The target is a Cupin type-2 domain-containing protein from Bacillaceae.

Target sequence: MDVKKASIKKGVGGKFEEVIKELLPAYTGYVEVQHDIAFQTHPSHTHPTDEILHILEGSIYFTVERDTVLCQAGDRIHLPKQTVHSSKAGPDGCTYVISILK

Starting nanobody, numbered sequentially along its chain: QWQLVESGGGLVQAGGSLRLSCTASGFTFPINLMGWYRQTAGNEREWVAAITSSGSTTYADSVKGRFTISRDNAKNTVYLQMNSLKPEDTAVYYCAAVTRDPDNPNIYYPYWGQGTPVTVSS

The two are predicted to dock like this:
């Protein structure tokens, strides 16, 4: 399958250590913690690798292609490689983890 | 300089038991997660078991009920008790420790031991 679709799973939940345990890639890779301030934007872009994002605190408006979804704490985003996306943090900012396969 | 020192691998007959251990030292930050992965020739490493600093455990389906992971936080040591071993458990077993990267503290990175071979004869 050349292209997988992005997906957003609501209400997955989890504390930080449980989330990194679940999201740590196979035998290689890492988890990055990102802290967006209120209304911080990330303009449209792609990544060469698959990523999983998990919202720990706050909220973020996440746009894939033309669809925007408000993601809140406990929500998880599966983002296949080469998927065009953008984001804007909500009024209280957003803390989230990004799982990156090396 | 950090170290992960593994022990307990070896040759055992099917149905037997082995206990692996791995001691972490020299890490700058507390270790959030410790665990075990395994690798057979020609394949990617596969996750086996993990344990958080609070003691929460998870297991791959293929080992549930046969393997038990435990951790001594005071010694920074993780153990894997492997019971009812099967030939398909034959692999090199790698200890992993997940903690902050001292140069990039927002990044949590798995640090790996050298691996300890386990052979289960049929």
């Amino acid at each position: 399958m050349d292209v997988k679709k992005a997906s957003i799973k609501k209400g997955v939940g989890g504390k930080f250590e449980e989330v990194i345990k679940e999201l740590l890639p196979a035998y290689t890779g890492y988890v990055e913690v990102q802290h967006d301030i209120a209304f911080q934007t990330h303009p449209s872009h792609t990544h060469p690798t698959d990523e999983i994002l998990h919202i720990l605190e706050g909220s973020i408006y996440f746009t894939v292609e033309r669809d925007t979804v408000l993601c809140q704490a406990g929500d998880r985003i599966h983002l296949p490689k080469q998927t065009v996306h953008s984001s804007k943090a909500g009024p209280d900012g957003c803390t989230y983890v990004i799982s990156i396969l090396k | 300089q950090w170290q992960l020192v593994e022990s307990g691998g070896g040759l055992v007959q099917a149905g037997g038991s082995l206990r692996l251990s791995c001691t972490a030292s020299g890490f700058t930050f507390p270790i959030n997660l410790m665990g075990w992965y395994r690798q057979t020739a020609g394949n990617e490493r596969e996750w086996v078991a993990a344990i958080t600093s609070s003691g929460s455990t998870t297991y791959a389906d293929s080992v549930k009920g046969r393997f038990t992971i435990s951790r001594d936080n005071a010694k920074n040591t993780v153990y894997l008790q492997m019971n009812s071993l099967k030939p398909e458990d034959t692999a090199v077993y790698y200890c992993a420790a997940v903690t902050r990267d001292p140069d990039n503290p927002n990044i949590y990175y798995p640090y790996w031991g050298q691996g300890t071979p386990v052979t289960v004869s049929s």

All the structures and binding outcomes here are computed predictions, not laboratory measurements.

Q: Quick sanity check on R100Q in the binder: predicted gain, loss, or wash?

A: A predicted gain. Position 100 lies in the binder's CDR3 loop, and neither arginine nor glutamine keeps up a contact with the target. The replacement removes a positive charge, but the contacts don't explain why it helps. R100Q becomes part of the parent sequence, the best design so far and the base for the next variant.

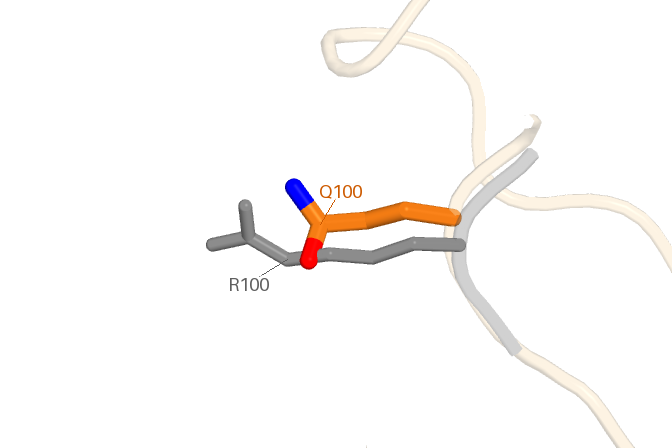
R100Q, with the old side chain in gray and the new in orange; target residues, blue in close-ups, are too distant to appear here. Dashes in these pictures mark polar contacts in a single prediction; the text goes by what most predictions agree on, which may be fewer bonds.

Q: Relative to the parent sequence, would T52R/S53R be expected to raise or lower binding?

A: Lower it, most likely, and by a lot. In the parent's CDR2, T52 rests against the target's E17, while S53 hydrogen-bonds to it through both backbone and side chain. Arginines might seem natural partners for a glutamate, yet this variant cannot be placed reliably on the target. The long side chains may crowd a site suited to small ones, though their effects can't be separated. Both are dropped.

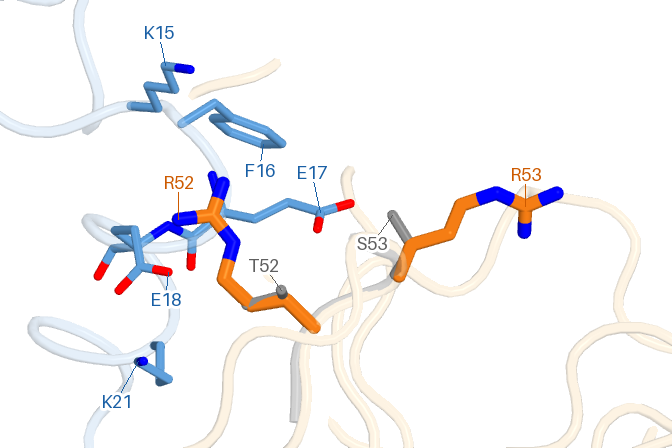
T52R/S53R laid onto the earlier design's pose, with target residues K15, F16, E17, E18 and K21.

Q: Which direction does predicted binding move with Y109K?

A: Upward. The binder's Y109, in CDR3, lies against the target's Y30, whereas the lysine only grazes target residues G29 and Y30. Less contact is no obvious reason for a gain, although a flexible, charged side chain may suit this spot better than an aromatic ring. Y109K joins the parent sequence.

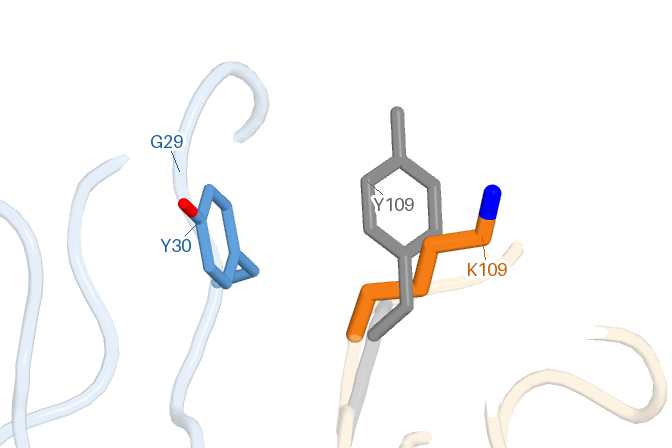
Y109K beside target residues G29 and Y30.

Q: Is T58W/I107V a gain, a loss, or a wash in the predictions?

A: A loss. In CDR3, V107 meets the target's Y30 and E32 just as isoleucine does. In CDR2, W58 keeps threonine's contact with the target's K21 and also reaches its E18, and the binder's framework residue W47 now touches K21 too.

However, the binder's S56 loses its hydrogen bonds to E18 and K21, and its T52 parts from K21. The bulky tryptophan plausibly disrupts this polar network, though the valine may contribute. Neither is kept.

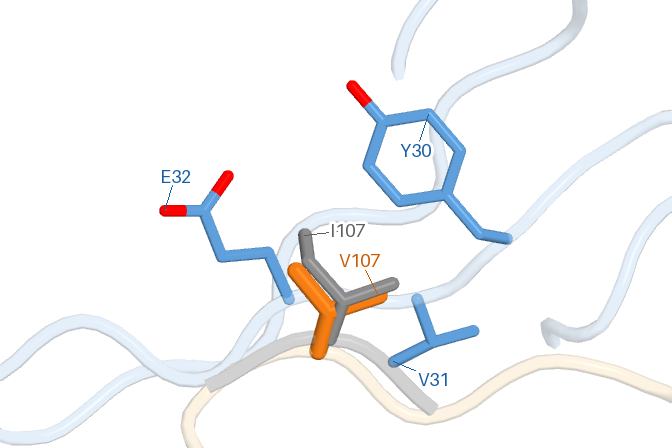
I107V with target residues Y30, V31 and E32.

Q: Should we expect A50T/S53D to raise or lower binding compared with the parent sequence?

A: Lower it, most likely. Both sites are in CDR2. T50 touches the target's K21 as alanine does, but D53 trades serine's hydrogen bonds with the target's E17 for a negative charge beside that glutamate. The binder's N32 also loses its hydrogen bond to E17, and its T52 loses contact with E17 and K21. Repulsion is a likely cause, although A50T isn't tested alone. The parent stands.

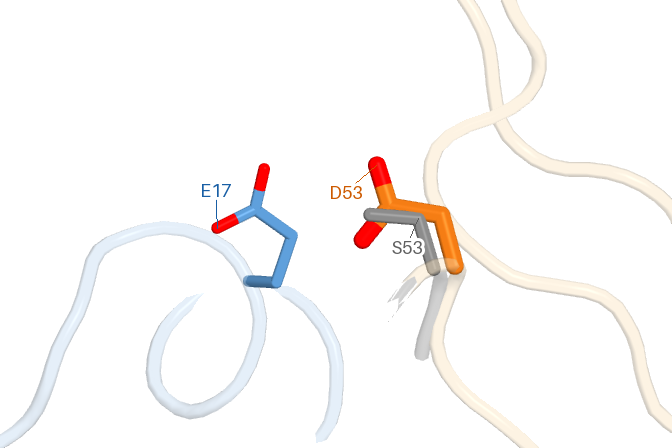
S53D next to the target's E17.

Q: Which way does modelled binding go with T57D/T58S?

A: Upward. The direct contacts of these CDR2 residues hardly change: position 57 still only brushes the target's K21, and position 58 still sits against it. What's new is a backbone hydrogen bond from the binder's S56 to K21. The smaller serine may let the loop settle closer, or the aspartate may attract the lysine from a distance. The pair is carried forward and shares the credit.

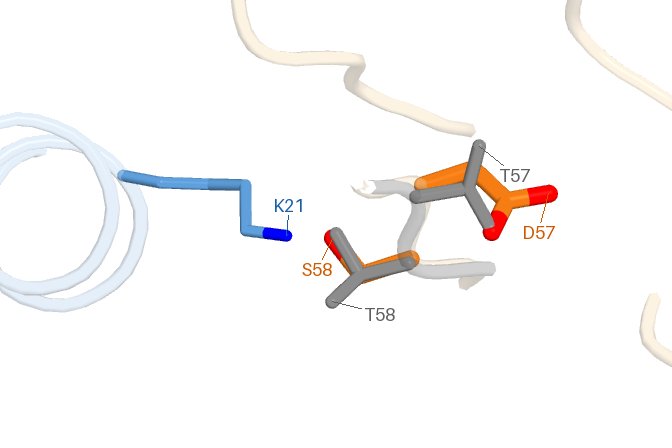
T57D/T58S with the target's K21.

Q: Quick check on Y108M: predicted gain, loss, or wash?

A: A large predicted loss. The binder's Y108, in CDR3, nestles against the target's F16 and V33 while its backbone hydrogen-bonds to that of the target's V31. Methionine keeps the backbone bond and the F16 contact, but touches the target's I20 in place of V33. Being hydrophobic is apparently not enough: a broad, rigid ring probably fills the space between the target's helix and strand better than a flexible chain. Y108 stays.

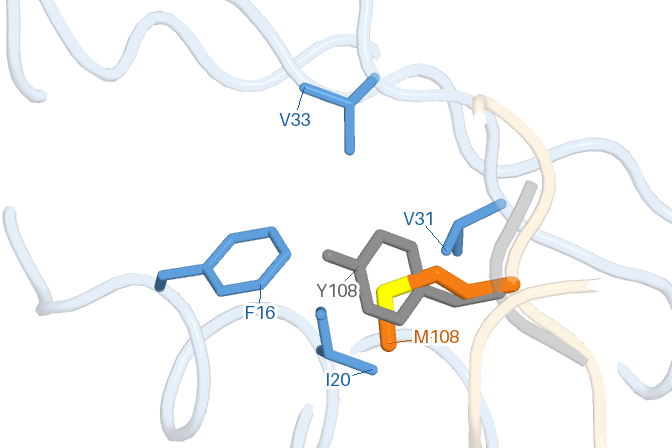
Y108M among target residues F16, I20, V31 and V33.

Q: Would L33Y/S53R be expected to raise or lower binding relative to the parent sequence?

A: Lower it sharply, most likely. In CDR1, Y33 retains leucine's contacts with the target's I20 and K21 and adds P25. In CDR2, R53 forms a salt bridge with the target's E17, but serine's hydrogen bonds are gone. The binder's N32 also lets go of E17, and its S58 of K21. One or both larger side chains seem to disturb a close fit that the salt bridge can't replace. The variant is set aside.

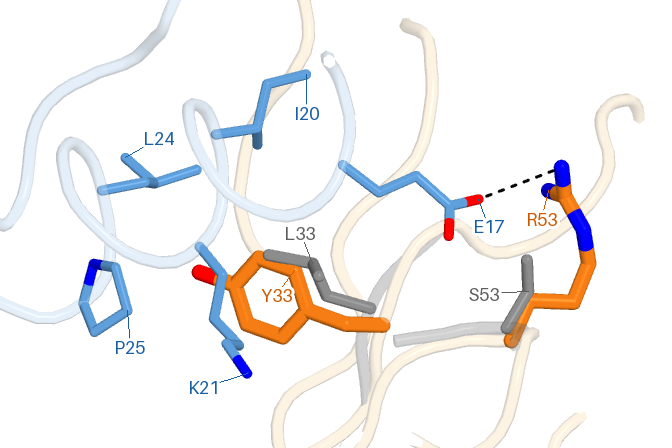
L33Y/S53R with target residues E17, I20, K21, L24 and P25.

Q: Where does predicted binding move with S54R/Y108W?

A: Nowhere much; it stays about flat. The binder's W108 preserves tyrosine's contacts with target residues F16 and V33 and the backbone bond to V31, which fits a preference for an aromatic ring. In CDR2, S54 only skims the target's E17, while R54 puts a positive charge near the target's K15. The replacements could each be neutral or could cancel out, and neither is adopted.

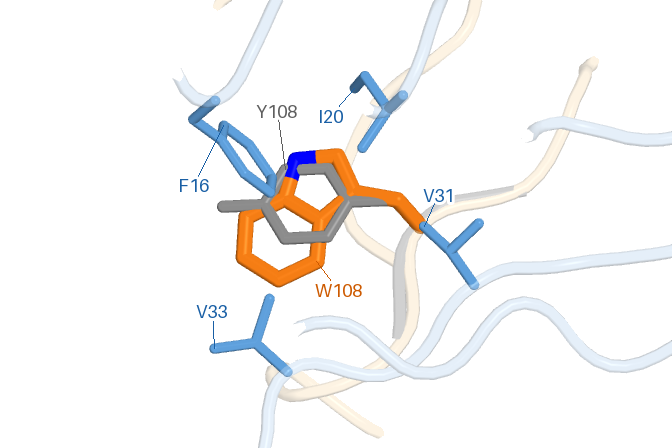
Y108W among target residues F16, I20, V31 and V33.

Q: What's the prediction for N32H/L33D: gain, loss, or wash?

A: A heavy loss. In CDR1, N32 hydrogen-bonds to the target's E17, whereas H32 finds no lasting partner. D33 forms a salt bridge with the target's K21 but gives up leucine's hydrophobic contact with the target's I20.

The whole binder shifts. Its framework residues Y37 and R45 pick up the target's K21 and A26, respectively, while its T52 leaves E17 and K21 and its S53 loses the backbone bond to E17. This suggests that the original CDR1 pair helps hold CDR2 in place. The parent keeps N32 and L33.

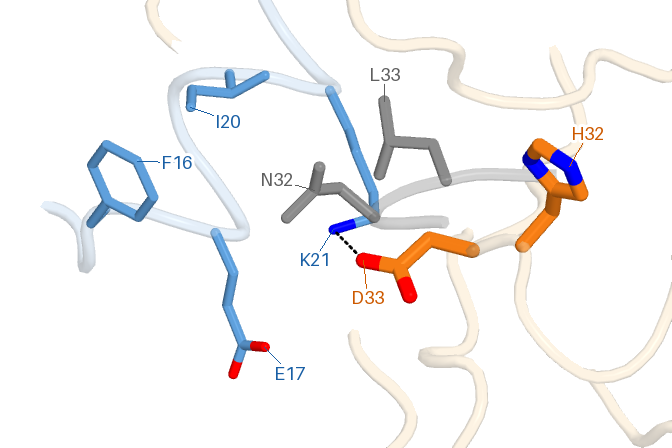
N32H/L33D with target residues F16, E17, I20 and K21.

Q: Against the parent sequence, is T52D expected to raise or lower binding?

A: Lower it, most likely, and substantially. The binder's T52 fits against E17 and K21 on the target's helix. Aspartate instead brings a negative charge close to E17, and the binder's S56 loses its hydrogen bond to the target's E18. Because this replacement comes alone, it gives clearer support to the idea that E17 repels nearby acids. T52 remains.

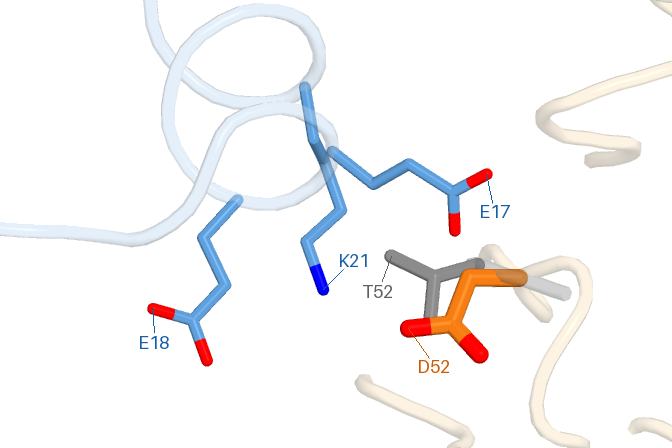
T52D beside target residues E17, E18 and K21.

Q: Which direction does computed binding take with D103E/P110I?

A: Upward. Both sites are in CDR3, where position 103 has no persistent target contact with either acid. P110 only grazes the target's L24 and G29, but I110 settles against both and forms a backbone-to-backbone hydrogen bond with G29. The binder's K109 now also leans on the target's Y30.

Proline lacks a backbone NH, so replacing it supplies a hydrogen-bond donor. That makes an appealing explanation, though no variant separates P110I from D103E. Both enter the parent sequence.

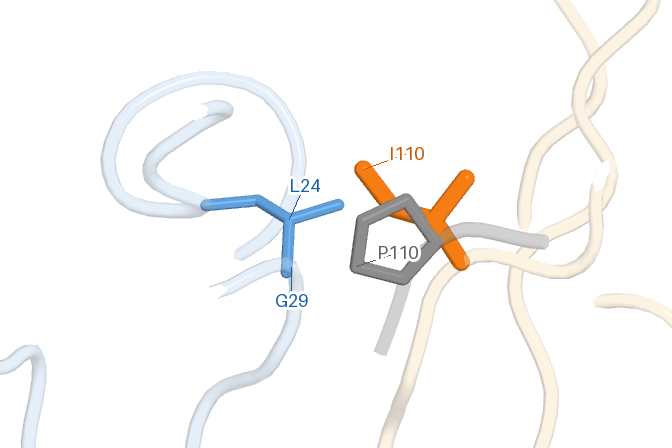
P110I with target residues L24 and G29.

Q: Quick sanity check on K109L: modelled gain, loss, or wash?

A: A modelled loss. The binder's K109 lies along the target's Y30, which leucine hardly reaches. Next door, the binder's I110 loses both its contact and its backbone bond with the target's G29. New framework contacts, from Y37 to the backbone of the target's L24 and from W47 to the target's P25, evidently don't compensate. Lysine's long, flexible chain may help this stretch of CDR3 sit properly, and it stays.

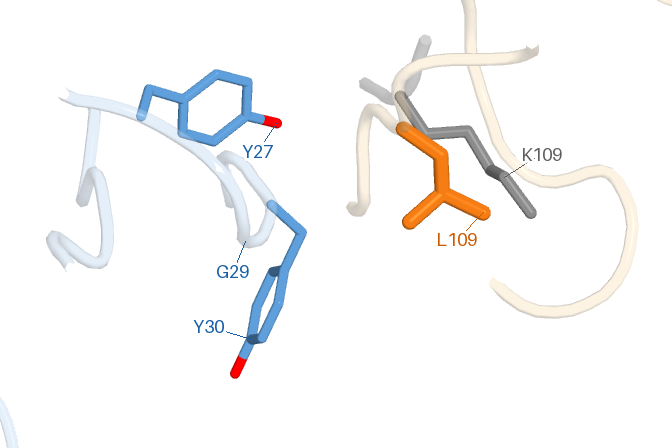
K109L with target residues Y27, G29 and Y30.

Q: Would you expect S58D/I110L to raise or lower binding from the parent sequence's level?

A: Lower it, most likely. In CDR3, L110 keeps isoleucine's contacts with the target's L24 and G29, backbone bond included, and Y108 gains contact with the target's I20. In CDR2, D58 touches the target's K21 as serine does, with no salt bridge despite the opposite charges. Meanwhile, the binder's T52 loses contact with K21, and its S56 stops hydrogen-bonding to that lysine. The disturbance in CDR2 may explain the result, but neither replacement is isolated. Both are discarded.

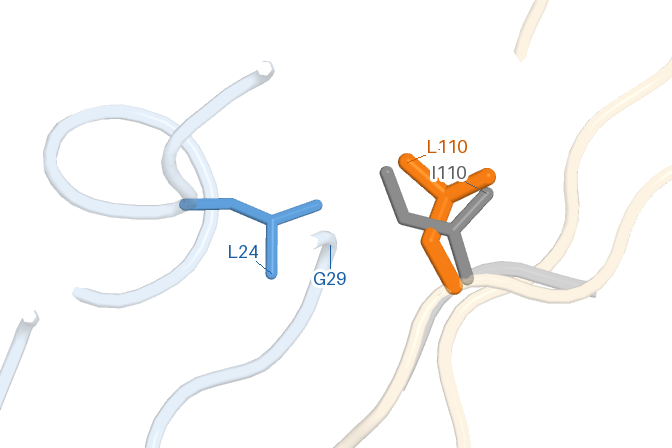
I110L with target residues L24 and G29.

Q: Which way does predicted binding move with N32Y?

A: Steeply downward. Tyrosine reaches the target's F16 but abandons asparagine's hydrogen bond and contact with the target's E17. The binder's L33 also loses touch with E17, and its S56 loses the backbone bond to the target's K21. As with the histidine tried earlier, a ring seems a poor substitute for a compact amide at this CDR1 position. N32 is retained.

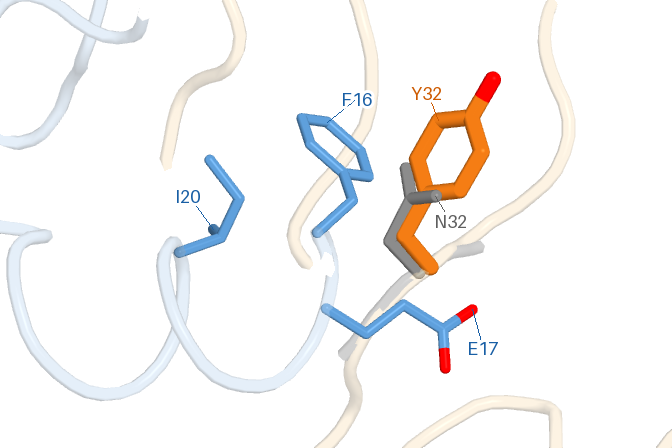
N32Y near target residues F16, E17 and I20.

Q: Is N106V predicted to be a gain, a loss, or a wash?

A: A loss. This CDR3 position keeps its backbone hydrogen bond with the target's V33, and valine adds contact with the target's E32, so the contacts don't account for the result. Perhaps a polar side chain is more comfortable beside that charged residue. The parent sequence is unchanged.

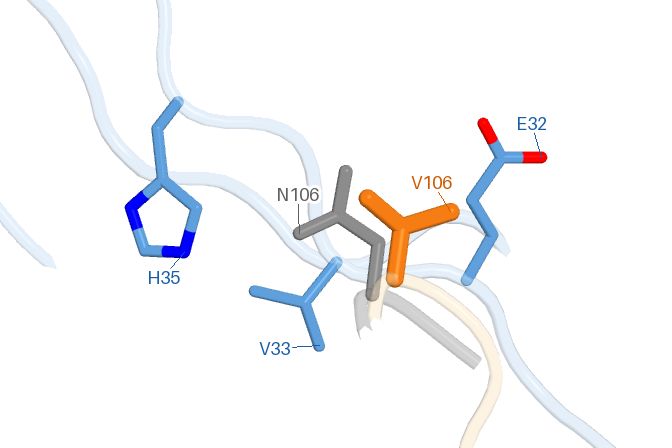
N106V with target residues E32, V33 and H35.

The best design overall carries T57D/T58S/R100Q/D103E/Y109K/P110I. It is predicted to bind far better than the starting nanobody, and its interface is modelled with confidence.

Final sequence: QWQLVESGGGLVQAGGSLRLSCTASGFTFPINLMGWYRQTAGNEREWVAAITSSGSDSYADSVKGRFTISRDNAKNTVYLQMNSLKPEDTAVYYCAAVTQDPENPNIYKIYWGQGTPVTVSS

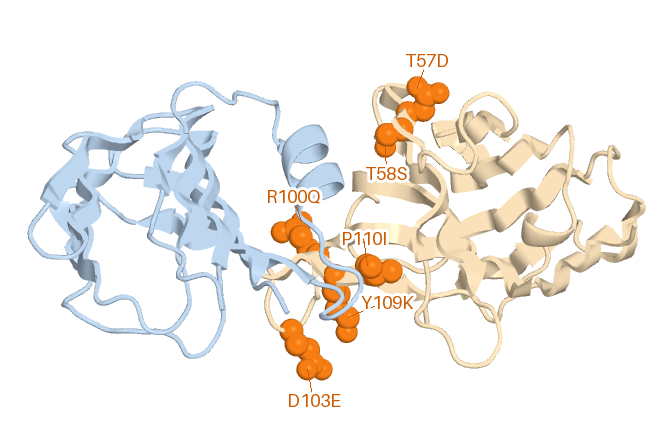
The final complex, with the target in pale blue, the binder in pale orange and the side chains that differ from the start as orange spheres.

So what does this target want from a binder? At the target's helix, around E17, E18 and K21, the predictions favor small, neutral, polar side chains. The binder's N32 and S53 hydrogen-bond to E17, its S56 bonds to E18 and K21, and its T52 and S58 fit closely alongside. The binder's L33 adds hydrophobic contact with the target's I20. Variants that bring bulk or charge to binder positions 32, 33, 52, 53 or 58 all fare worse, even when a salt bridge forms, though many carry a second replacement.

Along the target's G29 to V33, the predictions favor a CDR3 that pairs backbone to backbone through positions 106, 108 and 110. The preferred side chains are a polar asparagine at 106, an aromatic ring at 108, lysine over tyrosine or leucine at 109, and probably an aliphatic residue such as isoleucine at 110. They argue against proline at 110, against giving up the ring at 108, against acids close to the target's E17, and against adding contacts at the expense of existing hydrogen bonds.